Mutating a nanobody against a GYD domain-containing protein

A tryptophan, large and aromatic, sits on a strand of this target next to a helix bearing both glycines and arginines. The target is a GYD domain-containing protein from a Verrucomicrobiota bacterium, and the binder is a 118-residue nanobody.

Target sequence: MPTFIMLTKIAPSFTRELLTVEELGREIGVRVRAHCPSVKWTAHYAILGPYDFMDIFEAKDQAEASEVALITSTVGGATTETWGGLPYEKFVEVAKDAAKP

Starting nanobody: QVKLEESGGGLVQAGGSLRLSCAASGSTISDYDIGWFRQAPGKEREFVADIGPSGAQTYYADSVKGRFTIYRDNYKNTVYLQMNSLKPEDTAVYYCNAFDSYTRPQYWGQGTQVTVSS

Folding the sequences together gives this model.
Amino acid sequence: MPTFIMLTKIAPSFTRELLTVEELGREIGVRVRAHCPSVKWTAHYAILGPYDFMDIFEAKDQAEASEVALITSTVGGATTETWGGLPYEKFVEVAKDAAKP
Amino acid sequence: QVKLEESGGGLVQAGGSLRLSCAASGSTISDYDIGWFRQAPGKEREFVADIGPSGAQTYYADSVKGRFTIYRDNYKNTVYLQMNSLKPEDTAVYYCNAFDSYTRPQYWGQGTQVTVSS
């Protein structure tokens, strides 16, 4: 399955009003499990910088990855940026093939 | 590491009931979301129900709402799925899943077969 990297920025107004970070993470996780059954989470970090969280996951296709991002935005009151990722070993295979005469 | 073992599956007539159990060992499940999923032959695994760590938050697939009830007993380190008004389309292998939203690991049981005869 293709790999995706999602960066999440939580809105400042959200943190004042409703849920702890733990409750938010749980709500997102439950909805992804319910709506996106192919998703496999492979990494989850709280990060330093302009984004608050980074998640790496595998999903069936771009449509499923888009639903993960929409759920995260909707539940979290958040903005997301999602990248397609290619595992390094796979990239090396592609690079070797591209180098063939 | 959490080990999960499902039990309570079997053969039942349409309209009947079963209660599935998901017993955990190796760690307490008091901090985990516990879910039930099912897979019929030749189909993708689908979500059935989920229960939060406290037991207060529950979620159900539309196809099982009103018929299935998920609940937990943290003293017994076990989660249950009460399945009422069973239909032939509920026939599947049922898997329990533990998800730690804090650290993101997932643990799956081996599954238990539920067969509903018409």
């Amino acid at each position: 399955m293709p790999t995706f990297i999602m960066l999440t920025k939580i809105a400042p107004s959200f943190t004042r009003e409703l849920l702890t970070v733990e409750e938010l993470g749980r709500e997102i996780g439950v909805r992804v499990r319910a709506h996106c059954p192919s998703v496999k989470w492979t990494a989850h970090y709280a990060i330093l910088g302009p984004y608050d969280f980074m998640d790496i996951f595998e999903a069936k296709d771009q449509a499923e990855a888009s639903e993960v991002a929409l759920i995260t935005s909707t539940v979290g009151g958040a903005t997301t940026e999602t990248w397609g990722g290619l595992p390094y070993e796979k990239f090396v295979e592609v690079a070797k093939d591209a180098a063939k005469p | 590491q959490v080990k999960l073992e499902e039990s309570g599956g079997g053969l039942v007539q349409a309209g009947g009931s079963l209660r599935l159990s998901c017993a955990a060992s190796g760690s307490t499940i008091s901090d985990y979301d516990i879910g039930w999923f099912r897979q019929a032959p030749g189909k993708e695994r689908e979500f059935v129900a989920d229960i939060g760590p406290s037991g207060a938050q529950t979620y159900y697939a539309d196809s099982v709402k009103g018929r299935f009830t998920i609940y937990r007993d943290n003293y017994k380190n076990t989660v249950y799925l009460q399945m009422n008004s069973l239909k032939p389309e509920d026939t599947a292998v049922y898997y329990c899943n533990a998800f730690d939203s804090y650290t993101r690991p997932q643990y799956w049981g081996q599954g238990t077969q539920v067969t509903v005869s018409s």

All structures and binding outcomes here were computed, not measured. Residues are numbered sequentially along each chain, without an antibody numbering scheme. Each design added mutations to the working design, meaning the best so far, and was compared with it. At first that was the starting nanobody, which the model could not place reliably on the target.

Design 1. Adding I34L, Q57R, Y59D and Y102F to the nanobody was predicted to make binding no different. In CDR3, F102 packed against target E22, while L34 in CDR1 and D59 in CDR2 only grazed target R33 and V30, respectively. R57 in CDR2 rested on target V30 but brought its positive charge close to target R26, a repulsion that may have offset any gain. The mutations were dropped.

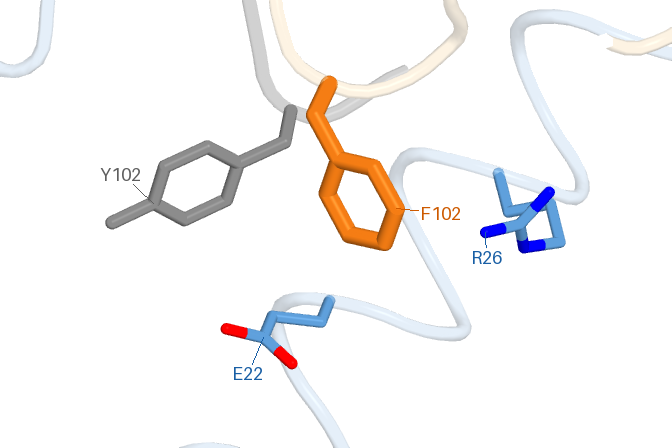
Y102F with target E22 and R26; in all close-ups the old side chain is gray, the new one orange and the target's residues blue. In every panel, a dashed line is a polar contact in that particular model; only those that persist from model to model count as bonds in the text.

Design 2. S101F and Y102F, both in CDR3, yielded a predicted binder equivalent to the working design. F101 lay against target G25, and F102 again met target E22. Glycine has no side chain, so it leaves room for a ring to lie flat on a helix, but this packing brought no clear advantage and was not kept.

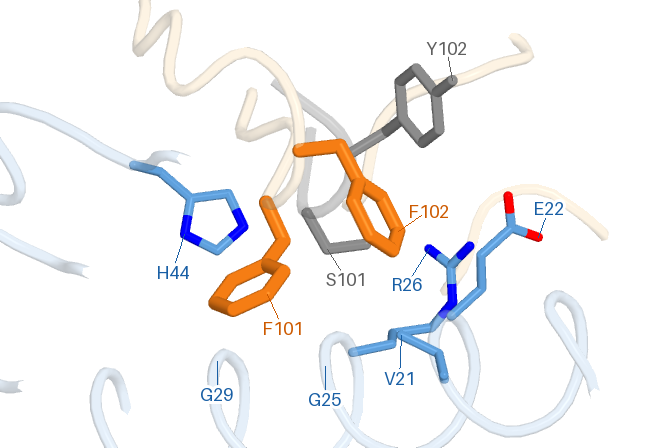
S101F and Y102F with target V21, E22, G25, R26, G29 and H44.

Design 3. The model said that P53A in CDR2 and N97T at the base of CDR3 weakened the interface. Neither this design nor its parent had a dependable placement, so contacts could not explain the decline. Both mutations were discarded.

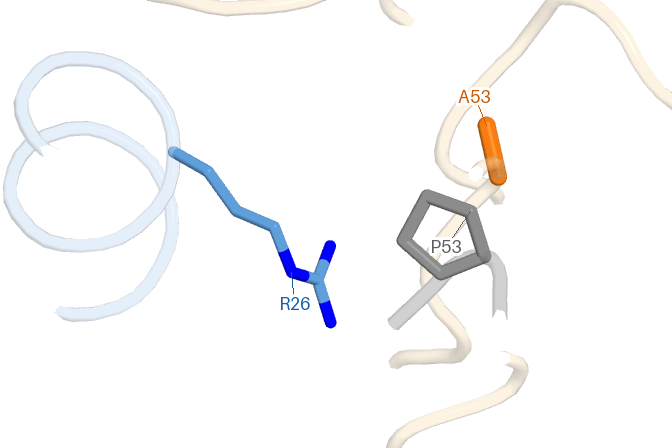
P53A with target R26.

Design 4. G35Q in CDR1 and N97Y in CDR3 made predicted binding weaker, and the binding mode stayed uncertain. Both put larger side chains at the feet of the loops, so crowding was a possible cause, though no contact showed it. The working design stayed as it was.

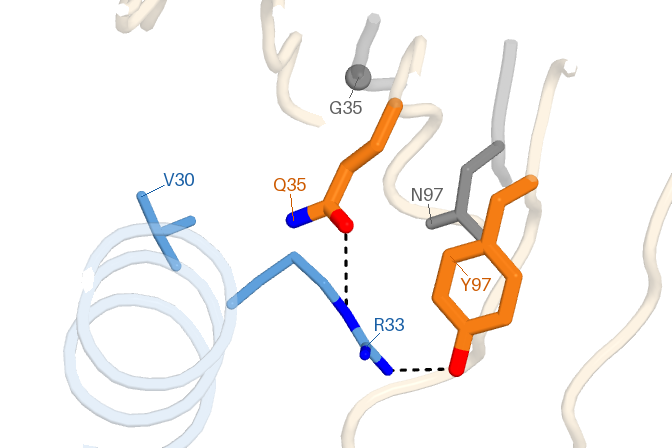
G35Q and N97Y with target V30 and R33.

Design 5. D31N, G52S, D100L and R104F, spread over all three CDRs, were expected to leave binding as it was. They removed charges and made CDR3 more hydrophobic, yet the nanobody still found no convincing position on the target. None was carried forward.

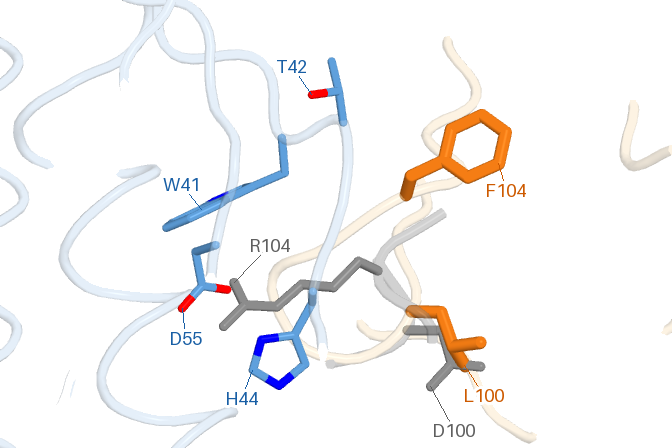
R104F and D100L with target W41, T42, H44 and D55.

Design 6. The nanobody carrying D33N, I34V, Y59I and Y102V matched the working design in predicted binding. It lost an acid in CDR1 and a tyrosine from each of the other loops, but with no trustworthy complex there were no contacts to compare. The set was put aside.

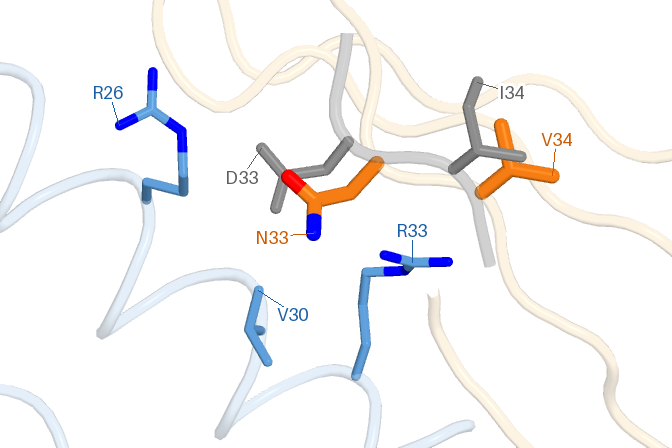
D33N and I34V with target R26, V30 and R33.

Design 7. Adding G52S and S54K to CDR2 made no difference to predicted binding. Neither S52 nor K54 touched the target consistently, which fitted the neutral result, and neither was kept.

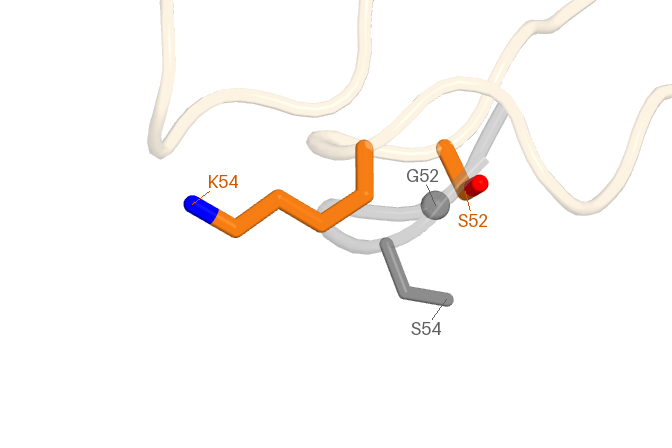
G52S and S54K, with no target residue close enough to be drawn.

Design 8. D50W and Y59I in CDR2, with N97Y and Q106L in CDR3, yielded a binder predicted to be looser. Three polar side chains became larger or more hydrophobic, and the placement remained unresolved. N97Y had now appeared in two weaker designs, though never alone. All four mutations were dropped.

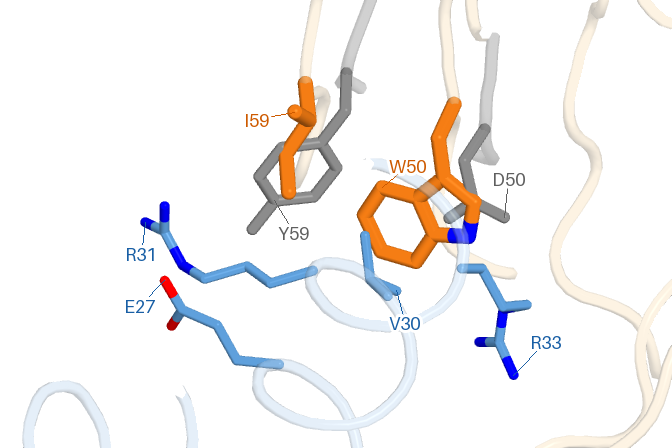
D50W and Y59I with target E27, V30, R31 and R33.

Design 9. According to the model, G35L in CDR1 and Q106L in CDR3 weakened the interface. No reliable contacts were available to say why. As in design 4, a side chain in place of the nanobody's G35 accompanied a decline, hinting that room there was limited. The pair was rejected.

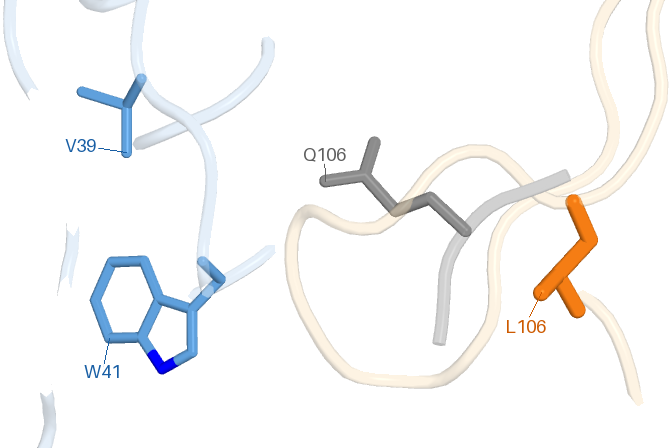
Q106L with target V39 and W41.

Design 10. Q57R in CDR2 and Y102S in CDR3 left predicted binding about the same. R57 held no lasting contact this time, and the small S102 only brushed target E22 and H44. With so little added to the interface, the result was unsurprising, and the starting nanobody remained the working design.

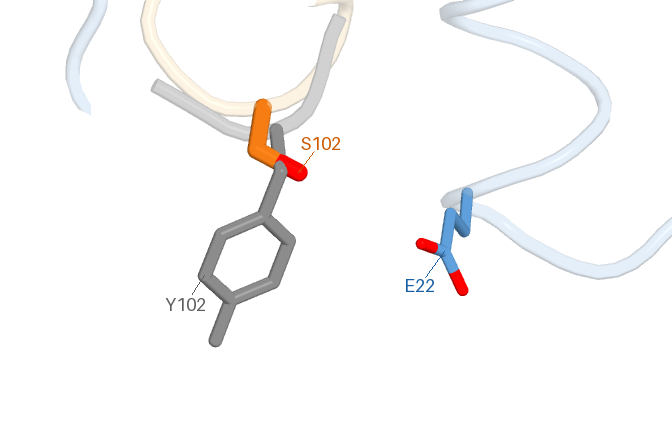
Y102S with target E22.

Design 11. F99M and S101K, both in CDR3, were expected to leave binding unchanged. The flexible M99 packed against target G29 and R33, and K101 formed a salt bridge with target E22. The charges were complementary, but an exposed salt bridge often gains little because water already serves both partners well. Neither mutation was retained.

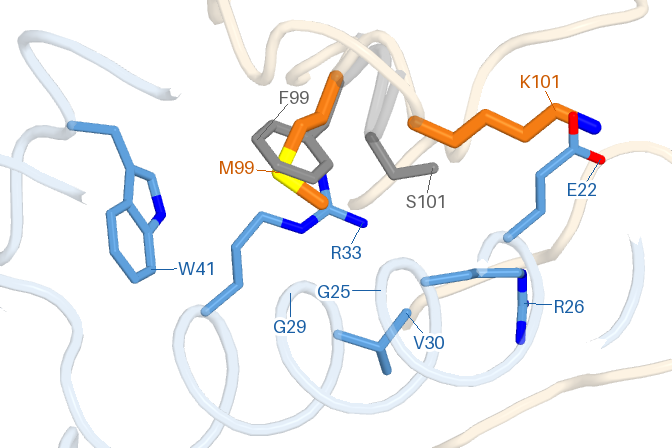
F99M and S101K with target E22, G25, R26, G29, V30, R33 and W41.

Design 12. The nanobody carrying I34M in CDR1 and Y102L, R104Y and P105R in CDR3 far outperformed the working design in predicted binding. Where no placement had been dependable, Y104 now packed against target G25, G29, W41 and H44 and hydrogen-bonded to the backbone of G25. Tyrosine suited this spot, with a flat ring for the glycines and aromatic neighbours and a hydroxyl for the exposed backbone. L102 packed on target E22, M34 skimmed target R33, and R105 made no persistent contact. Y104 looked like the main contributor, but was not tested alone. This became the working design.

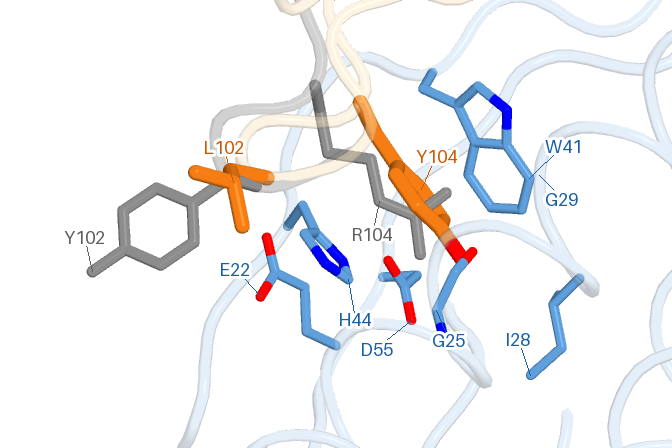
R104Y and Y102L with target E22, G25, I28, G29, W41, H44 and D55.

Design 13. Adding Y104N and Q106R to CDR3 was predicted to make binding far weaker, and the complex lost its defined arrangement. Asparagine could still form hydrogen bonds but lacked the reach and ring of Y104. Q106 had packed against target R33, so an arginine there may also have met repulsion. The two effects could not be separated, and both mutations were discarded.

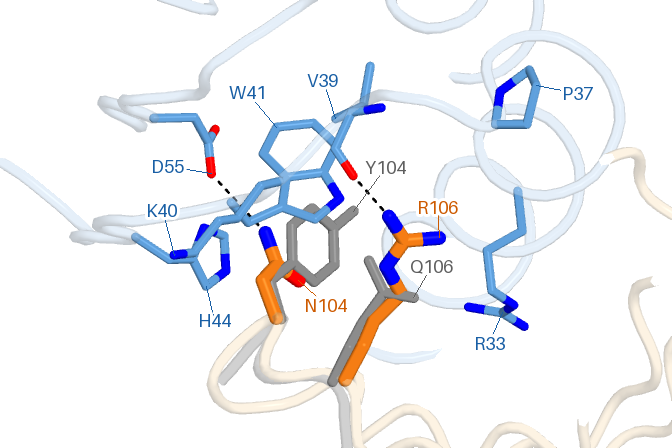
Y104N and Q106R with target R33, P37, V39, K40, W41, H44 and D55.

Design 14. P53L in CDR2 and S101H in CDR3 yielded a binder computed to be on a par with the working design. P53 had packed on target R26, which L53 scarcely reached. H101 kept the contact of S101 with R26 and added packing and a hydrogen bond with target E22. A small loss and a small gain may have cancelled, and the working design was unchanged.

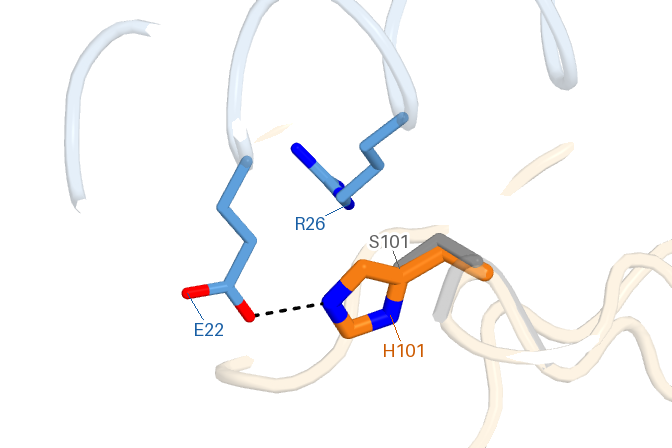
S101H with target E22 and R26.

Design 15. The model said that D33R, P53G, F99Q and T103Q greatly weakened the interface, leaving no reliable placement. The nanobody's D33, in CDR1, had packed on target R26 and V30 and formed a salt bridge with R26, so reversing its charge probably turned attraction into repulsion. F99Q also removed a ring that had lain on target G29 and R33, and P53G removed packing on R26. T103 had only grazed target H44. No single mutation could be blamed, and none was kept.

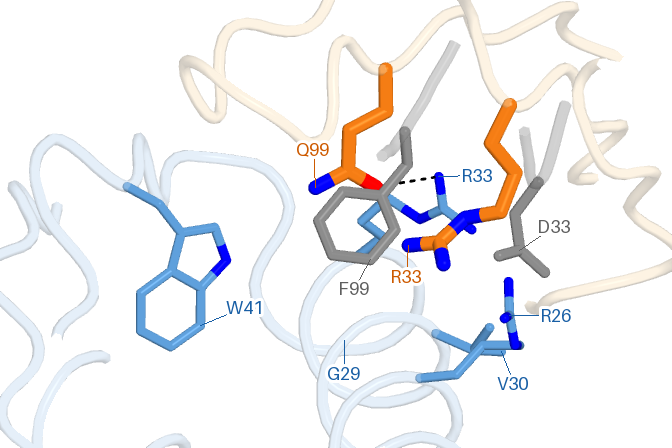
F99Q and D33R with target R26, G29, V30, R33 and W41.

Design 16. D31T in CDR1 and N97E in CDR3 made predicted binding stronger. N97 had hydrogen-bonded to target R33, whereas E97 packed against that arginine and formed a salt bridge with it. Position 31 had no stable contact before or after. Elsewhere, the nanobody's Y104 gained a hydrogen bond to the backbone of target G29, F99 reached target W41, and Q106 moved from target R33 to W41. The charge pairing and this resettling of CDR3 were both plausible causes. Both mutations entered the working design.

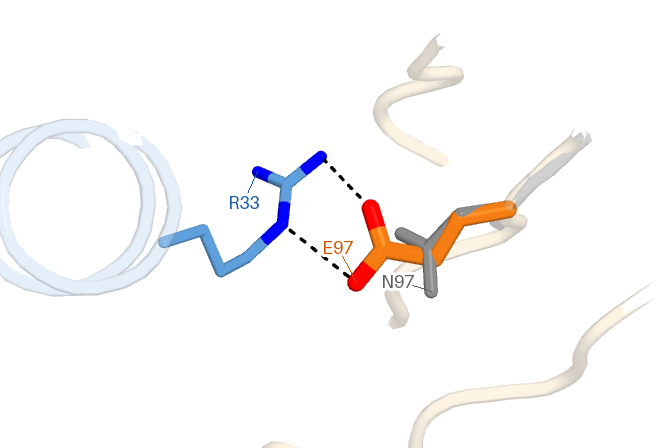
N97E with target R33.

Design 17. Y104R and Q106E in CDR3 were expected to weaken binding. R104 still packed on target W41 and H44 and made a salt bridge with target D55, but lost the tyrosine's packing and backbone hydrogen bonds at target G25 and G29. E106 gave up target W41 and only brushed V39 and K40. The nanobody's P53 picked up target R26, and Y59 hydrogen-bonded to target E27. These gains apparently did not make up for the losses, and the pair was dropped.

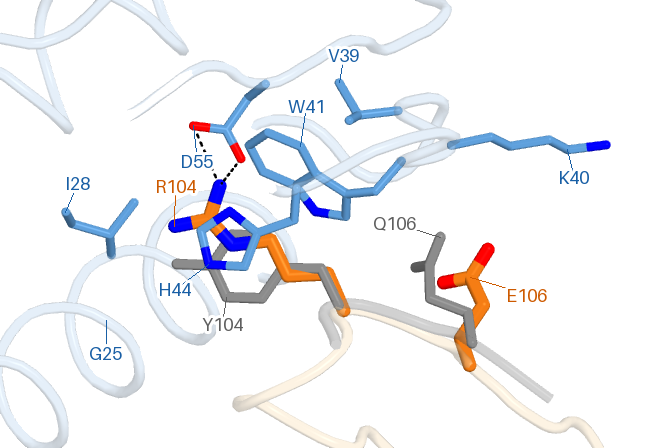
Y104R and Q106E with target G25, I28, V39, K40, W41, H44 and D55.

Design 18. The nanobody carrying Y59H in CDR2 and the reversion E97N in CDR3 outperformed the working design in predicted binding. Y59 had packed on target V30, while H59 made no regular contact, and N97 traded the salt bridge with target R33 for a hydrogen bond. The nanobody's D33 gained packing on target V30 and a backbone hydrogen bond to target R33. Its F99 and Q106 left target W41, and its R45 lost a hydrogen bond to the backbone of target P37. These mixed changes did not clearly explain the gain, but they indicated that an acid at position 97 was not required. Both mutations were kept.

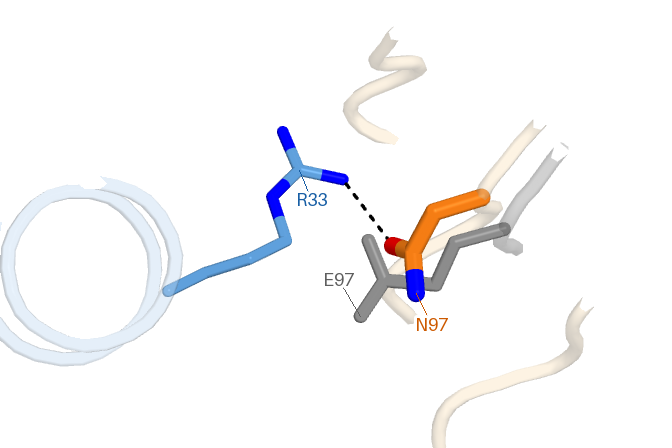
E97N with target R33.

Design 18 was the best overall, with a confidently modelled interface and far better predicted binding than the start. It carried D31T, I34M, Y59H, Y102L, R104Y and P105R.

Final nanobody: QVKLEESGGGLVQAGGSLRLSCAASGSTISTYDMGWFRQAPGKEREFVADIGPSGAQTHYADSVKGRFTIYRDNYKNTVYLQMNSLKPEDTAVYYCNAFDSLTYRQYWGQGTQVTVSS

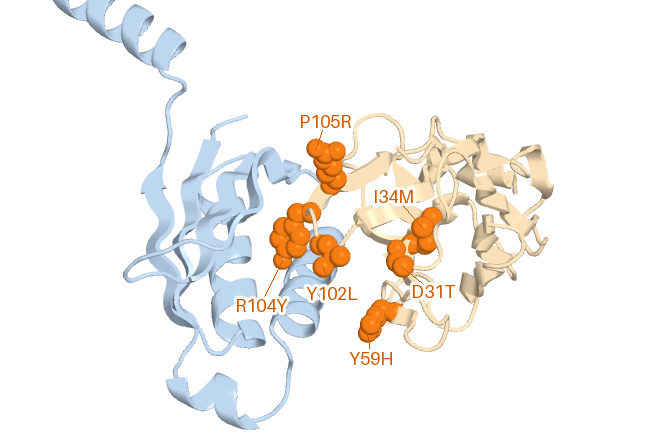
The whole final complex, with the target pale blue, the nanobody pale orange and the side chains that differ from the start as orange spheres.

The predictions favored a binder that covered the glycines of the target helix with aromatic rings. Tyrosine at nanobody position 104 appeared central, packing on target G25, G29, W41 and H44 while hydrogen-bonding to the backbone of both glycines. A design with phenylalanine there, among other mutations, had gained nothing. The nanobody's F99 covered target G29, V30 and R33, and L102 packed on target E22.

The target's arginines were best met by acidic or neutral polar side chains. Target R26 formed a salt bridge with the nanobody's D33, hydrogen-bonded to Q57 and packed against S101. Target R33 formed a salt bridge with the nanobody's D50 and hydrogen-bonded to N97, where glutamate also served. The framework completed the interface, with F37 on target R33 and P37, F47 on target A34, and E44 paired with target K60.

The predictions argued against replacing the nanobody's Y104, placing positive charge beside target R26 or R33, enlarging its G35, putting tyrosine or threonine at its position 97, and changing its Q106. Each of these was tried only alongside other mutations, so each is a caution more than a rule.